Engineer: The target is subunit IIA of a PTS sorbitol transporter from Lactobacillaceae, and the binder is a 74-residue minibinder.

Target sequence: MELKATVTAIGESAITAEDPLVILFDQDATAALKKVAIIQKFSSLAQMQQVHLTQGDKLLIDDNSYTVEFVGEVVNTNLVTIGHVALIFTPVPNEDRLGNGVYLTPAKKPEFKVGTKIIYQMKAD

Starting binder: MEKITLKDLIKALIRATRPSDPDGEGVIKELERMYRILPDTKKGFYKVKSYVEANVSPMLLKMLSKLFKIYENQ

A model of the two together, with the target as the first chain:
């Protein structure tokens, strides 16, 4: 199953070259959160509520394909309520994993711009 | 307004801390209390920062620290 979001805004401090962590929120994020986050908008609330990431799923960010290596314990709850996830472009650490984080390979951040498409490719279940 | 106030910071912290997160209900309640009473001063900011650093799980603190940076550097 594929669910699609579009980047509608990029906070002035959302992307730092040295930081492999990128924060996503939906369009209802507070003004302060919008400064540190990339804002994603799904086609509808009903579609956003169908998101359920598991290990082995894929994220397509424009033409870049990423494999979900680990899903933090609160990620699916946060995605379906407030469109929130921390995308982490590093190998999965042995300890201190972020509960709101999804760890992705390859470990290289893609380019994000307004209009970037984010496709959640989930295995059938 | 381009700058965020201490109240704006506390609202963002509450929004980013879900009740379903570990210890989240207690953190939200204390942040709501601080929202009502703390003045927008350097001292008020450090009370919020110190509370969050001591009471929020490591899982959330990495994300929330970006917000402290924005407040401090403006």
């Amino acid at each position: 199953m594929e669910l699609k979001a579009t980047v509608t805004a990029i906070g002035e401090s959302a992307i730092t070259a040295e930081d492999p962590l990128v924060i996503l929120f939906d369009q209802d994020a507070t003004a302060a959160l919008k400064k540190v986050a990339i804002i994603q908008k799904f086609s509808s609330l009903a579609q956003m509520q169908q998101v359920h990431l598991t290990q082995g799923d894929k994220l397509l960010i424009d033409d870049n394909s990423y494999t979900v290596e680990f899903v933090g314990e609160v990620v699916n709850t946060n995605l379906v309520t407030i469109g929130h996830v921390a995308l982490i472009f590093t190998p999965v650490p042995n300890e201190d994993r972020l509960g709101n984080g999804v760890y992705l390979t390859p470990a290289k951040k893609p380019e994000f711009k307004v209009g970037t498409k984010i496709i959640y490719q989930m295995k059938a279940d | 307004m381009e700058k965020i106030t201490l109240k704006d910071l506390i609202k963002a912290l509450i929004r980013a801390t879900r009740p379903s997160d570990p210890d989240g209900e207690g953190v939200i309640k204390e942040l709501e209390r601080m929202y009502r009473i703390l003045p927008d001063t350097k001292k008020g900011f450090y009370k919020v920062k110190s509370y969050v650093e001591a009471n929020v799980s490591p899982m959330l603190l990495k994300m929330l620290s970006k917000l402290f940076k924005i407040y401090e550097n403006q």

What does the site look like?

Analyst: The target offers nonpolar side chains on strands (L21, I23, F25, I88) and a helix (A32, L33, V36), with loops supplying D19, H84, D96 and L98. Every structure and binding effect here is a model's prediction, not an experimental finding. Each trial modifies the running best, and only improvements carry forward. Changes and unlabelled residues are the binder's.

Engineer: The first trial changes R to I at position 15 and S to N at position 20, in helix 1. R15 rests against target T30, L33 and I82, while S20 grazes target T77. Would this tighten or loosen the grip?

Analyst: Tighten it greatly, the predictions say, so both carry forward. I15 meets target F25 and L33, N20 hydrogen-bonds to the backbone of target G99, and binder S57 and M59 gain bonds to target D96. Isoleucine plausibly suits that greasy patch better than arginine, but neither change is isolated.

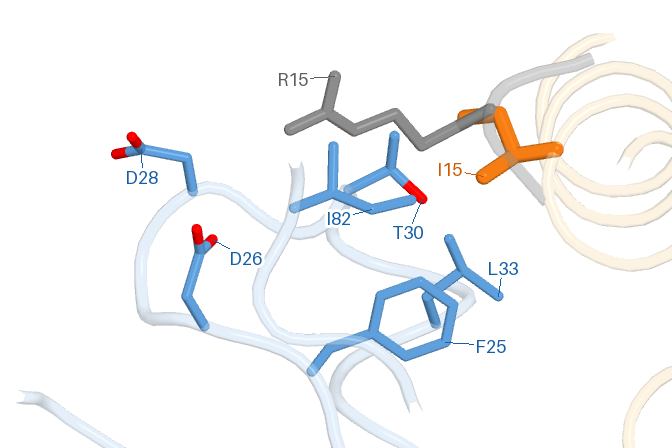
R to I at position 15 near target F25, T30 and L33, with the old side chain gray, the new orange and the target's residues blue. Each close-up shows one of several predicted models, with close polar atoms joined by dashes; the text follows the consensus of the predictions, so the two can differ.

Engineer: Take I to P at position 4 and K to A at position 62. Loop residue I4 lies against target A32 and K35; K62, in helix 4, brushes target D19 and P20. How does this compare with the running best?

Analyst: It is predicted to bind far worse. P4 only grazes target K35, and A62 has no stable contact. Lost isoleucine packing may matter, though either change could be responsible.

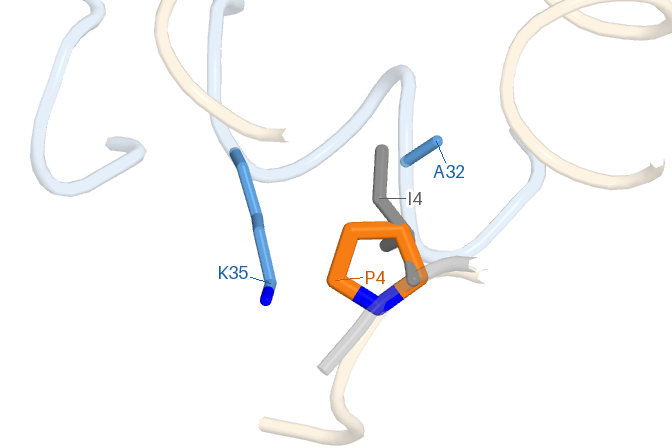
I to P at position 4, with target A32 and K35.

Engineer: In helix 4, M59 touches target I88 and L98 and bonds through its backbone to target D96; M63 touches target L21, I23 and N100. With M to I at position 59 and M to W at position 63, is affinity lost or gained?

Analyst: Predicted affinity falls sharply. I59 keeps only target L98, W63 meets target I23 and F25, and the bonds to target D96 disappear. Flexible methionines may fit where branched or bulky replacements cannot.

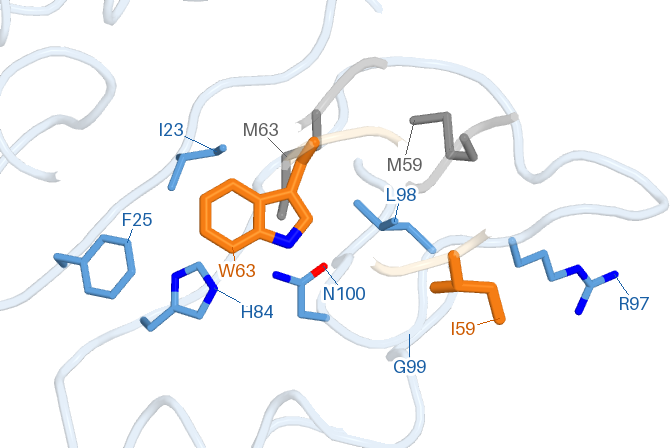
M to I at position 59 and M to W at position 63, with target I23, F25 and L98.

Engineer: P19 in helix 1 skims target V74, and I70 in helix 4 contacts target S13, K35 and V36. After P to A at position 19 and I to V at position 70, is binding more or less avid?

Analyst: More avid, as modelled, and both are kept. The A19 backbone bonds to target N78, V70 retains target K35, and N20 adds a bond to target H84 and a backbone-to-backbone bond with target G99. Removing proline may let this stretch settle, though the changes aren't separated.

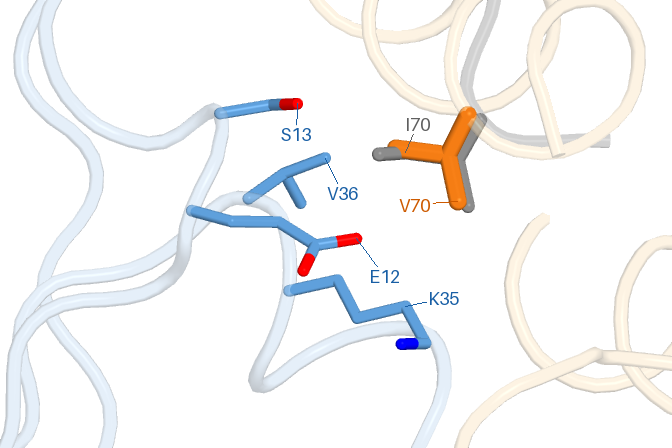
I to V at position 70, with target S13, K35 and V36.

Engineer: Consider E to R at position 2 and K to L at position 66. Loop residue E2 bonds through its backbone to target K35. K66, in helix 4, forms a salt bridge with target D19 and lies along target L21, I23 and V36. Does this variant bind less or more avidly?

Analyst: Far less avidly, by prediction. R2 keeps the backbone bond, but L66 touches only target V36. The lost salt bridge and packing are the likelier cause.

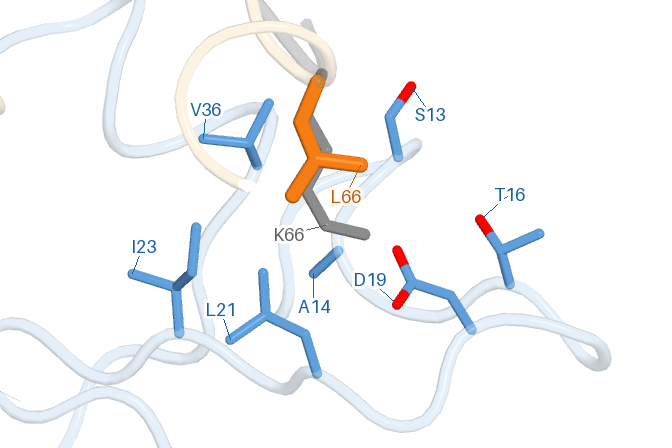
K to L at position 66, with target D19, L21, I23 and V36.

Engineer: I15 now contacts just target L33. Where does I to F at position 15 stand against the running best?

Analyst: Far behind in computed binding, although F15 reaches target F25, L33 and I82. The contacts don't explain that; perhaps the ring is too bulky to sit comfortably.

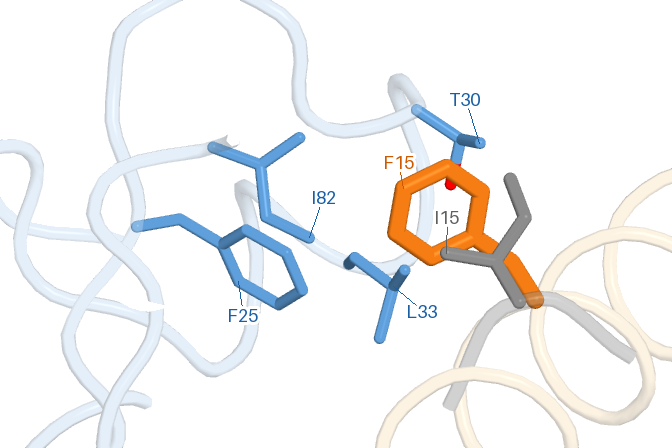
I to F at position 15, with target F25, L33 and I82.

Engineer: Would E to H at position 2, where the backbone bonds to target K35, tighten or loosen the grip?

Analyst: Likely neither, as modelled. H2 makes the same bond, which presumably depends little on the side chain.

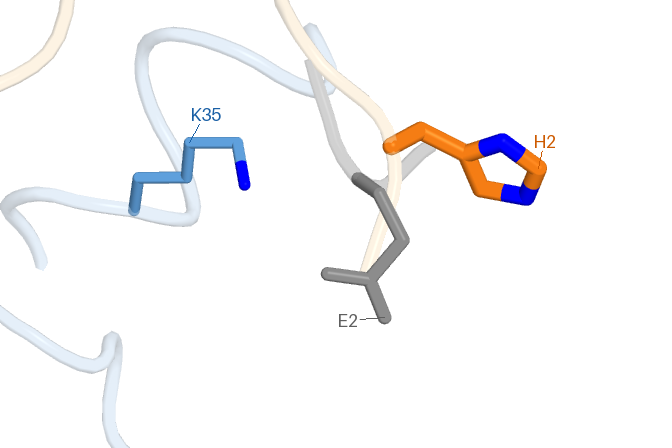
E to H at position 2, with target K35.

Engineer: P58, in helix 4, only brushes target D96. Following P to I at position 58, how does binding compare?

Analyst: It is predicted to be much worse. I58 has no lasting contact, S57 loses target D96, M59 loses target I88, and N20 loses its backbone pairing with target G99. Proline may shape the start of the helix and so position its neighbours.

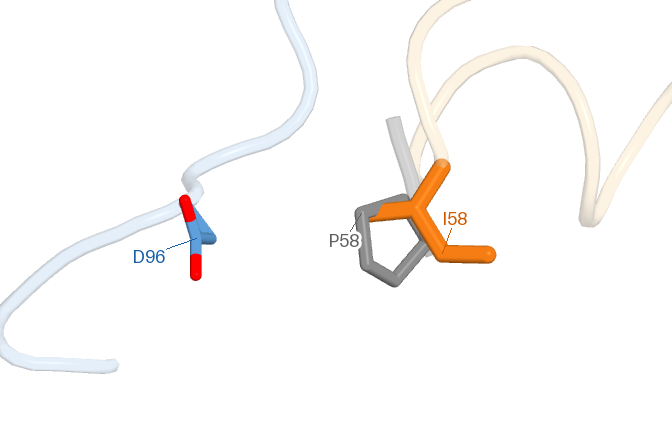
P to I at position 58, with target D96.

Engineer: Next come I to Q at position 15, A to S at position 19 and N to Q at position 20. I15 touches target L33, A19 bonds to target N78, and N20 bonds to target H84 and G99. Does affinity fall or rise?

Analyst: It falls steeply in the prediction. Q15 gains bonds to target T30, but S19 makes only glancing contacts and Q20 merely leans on target L98. The lost hydrogen bonds may outweigh the new ones.

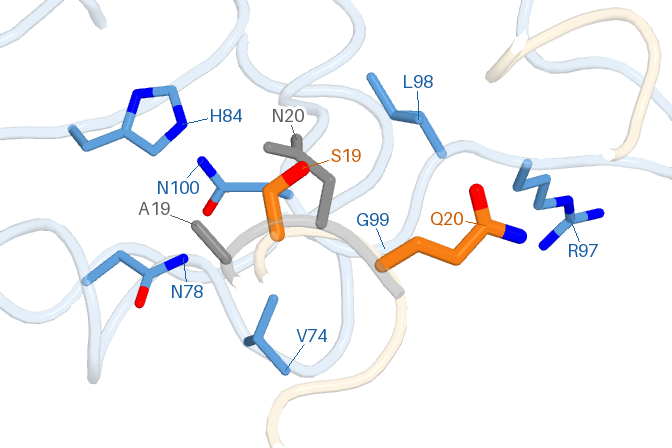
A to S at position 19 and N to Q at position 20, with target N78, H84 and G99.

Engineer: P58 grazes target D96, M59 contacts target I88, D96 and L98, and L60 rests on target L98. After P to M at position 58, M to N at position 59 and L to Y at position 60, is binding more or less avid?

Analyst: Less avid, the model suggests. N59 bonds to the backbone of target D96, but M58 and Y60 find no steady partner. Giving up nonpolar contact with target I88 and L98 probably contributes.

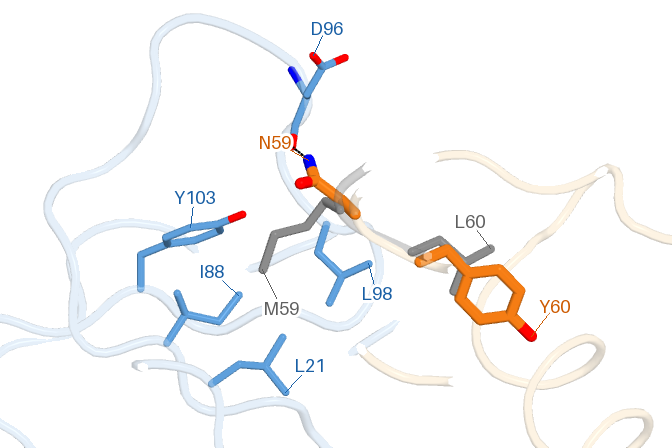
M to N at position 59 and L to Y at position 60, with target I88, D96 and L98.

Engineer: M1, at the binder's tip, skims target K35, and K66 pairs with target D19. With M to T at position 1 and K to R at position 66, does the variant bind less or more avidly?

Analyst: About equally, by prediction. T1 brushes target E12 and K35. R66 keeps the salt bridge and adds bonds to the backbone of target A14 and L21, while N20 loses its backbone pairing with target G99. Arginine seems an adequate substitute for lysine.

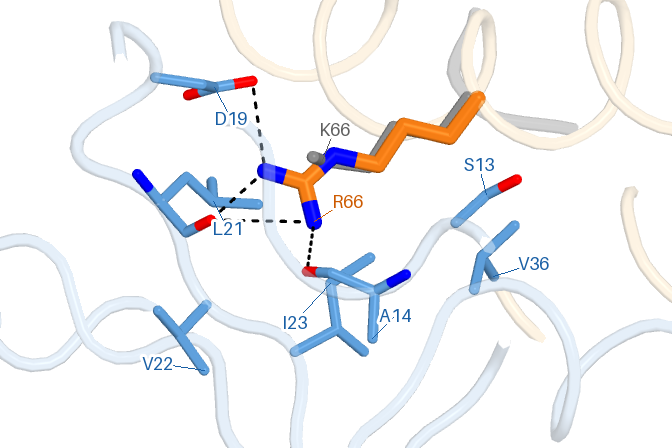
K to R at position 66, with target A14, D19 and L21.

Engineer: D8 in helix 1 hardly reaches target A32, while L60 sits against target L98. Where do D to G at position 8 and L to D at position 60 leave the binder?

Analyst: Far behind the running best in predicted binding. G8 still grazes target A32, D60 scarcely meets target L98, and N20 loses contacts with target L98 and G99. A charge probably suits that leucine poorly, and glycine may destabilize helix 1.

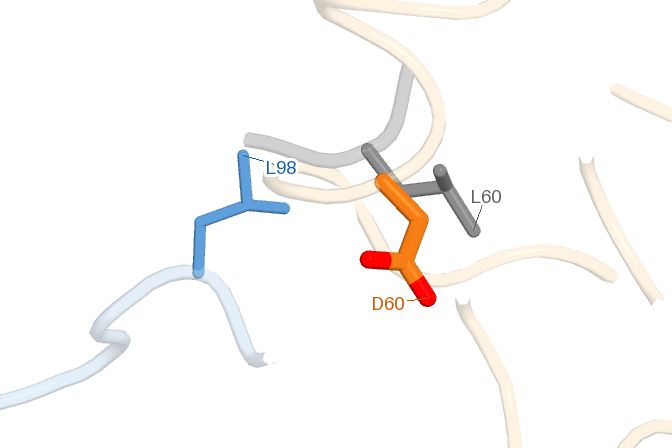
L to D at position 60, with target L98.

Engineer: Would M to S at position 1, where methionine just skims target K35, tighten or loosen the grip?

Analyst: It is expected to tighten it, and the change carries forward. S1 hydrogen-bonds to target E12 and K35. A small polar residue may let the chain's end approach these charged groups.

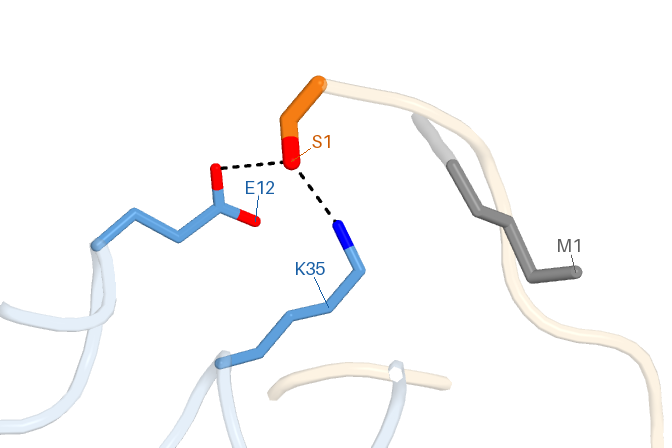
M to S at position 1, with target E12 and K35 and the old binder laid onto the new pose.

Engineer: A16, in helix 1, has no stable target contact. Following A to L at position 16, how does the binder compare?

Analyst: Its computed binding is comparable, so alanine stays. L16 reaches target F25 and L33, but binder L67 loses target L33, possibly an even trade.

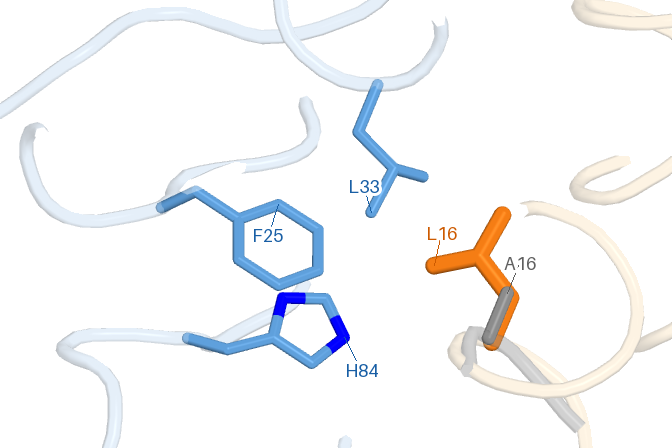
A to L at position 16, with target F25 and L33.

Engineer: Take D to Q at position 8 and K to R at positions 62 and 66. D8 grazes target A32, K62 grazes target D19 and P20, and K66 bridges to target D19. Is affinity lost or gained?

Analyst: Neither appreciably, as predicted. Q8 remains marginal, both arginines form salt bridges with target D19, and R66 bonds to the target's backbone. Another charge may add little when that aspartate already has a partner.

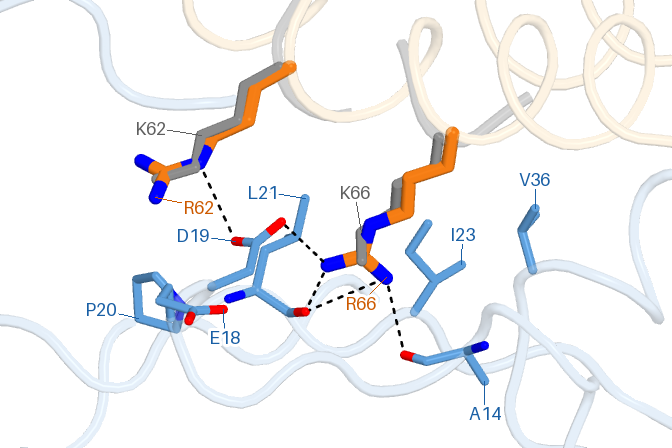
K to R at positions 62 and 66, with target D19, P20 and L21.

Engineer: K11, in helix 1, has no steady partner on the target. After K to E at position 11, is binding more or less avid?

Analyst: Modelled binding looks unchanged. E11 only brushes target T30, probably too lightly for the charge reversal to matter.

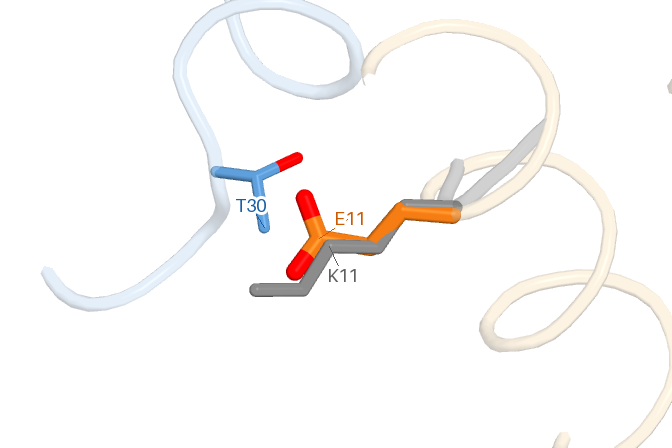
K to E at position 11, with target T30.

Engineer: Now combine K to E at position 11, A to L at position 16 and A to T at position 19. Of the old residues, only A19 holds the target, through a backbone bond to target N78. Does this bind less or more avidly?

Analyst: More avidly, by prediction, so all three are kept. T19 retains that bond, nestles against target N78 and H84, and hydrogen-bonds to the histidine. L16 meets target F25 and L33, and E11 grazes target T30. Those two changes are neutral singly, which points to threonine, alone or together with them.

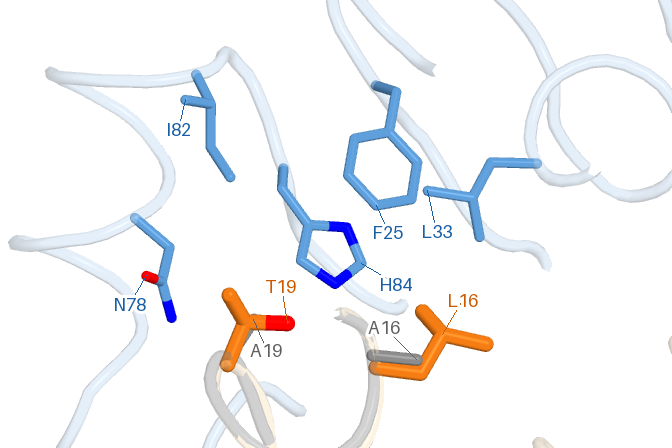
A to T at position 19 and A to L at position 16, with target F25, L33, N78 and H84.

Engineer: Which design ranks highest overall?

Analyst: That last variant, which has a confidently modelled interface and is predicted to bind far better than the start.

Final binder: SEKITLKDLIEALIILTRTNDPDGEGVIKELERMYRILPDTKKGFYKVKSYVEANVSPMLLKMLSKLFKVYENQ

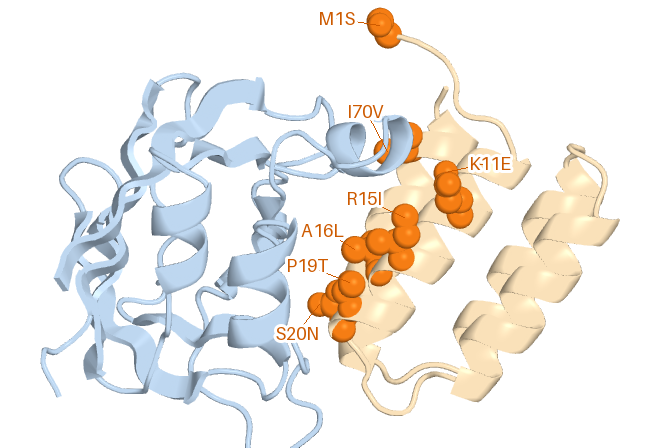
The final complex, with the target pale blue, the binder pale orange and side chains that differ from the start as orange spheres.

Engineer: What does this target want from a binder?

Analyst: The predictions favor nonpolar packing edged with hydrogen bonds. In helix 1, that means aliphatic I15 against target L33, with L16 tolerated beside it, and compact polar T19 and N20 engaging target N78, H84 and G99. In helix 4, they favor proline at 58, nonpolar M59, L60 and M63 over target L21, I23, I88 and L98, and a long positive side chain at 66 for target D19. Near target K35, they favor a small polar S1 and nonpolar I4.

They disfavor phenylalanine at 15 and isoleucine at 58. On the weaker evidence of combined changes, they also argue against proline at 4, glutamine at 20, aspartate at 60, tryptophan at 63 and an uncharged leucine at 66. Extra contacts alone do not ensure better predicted binding.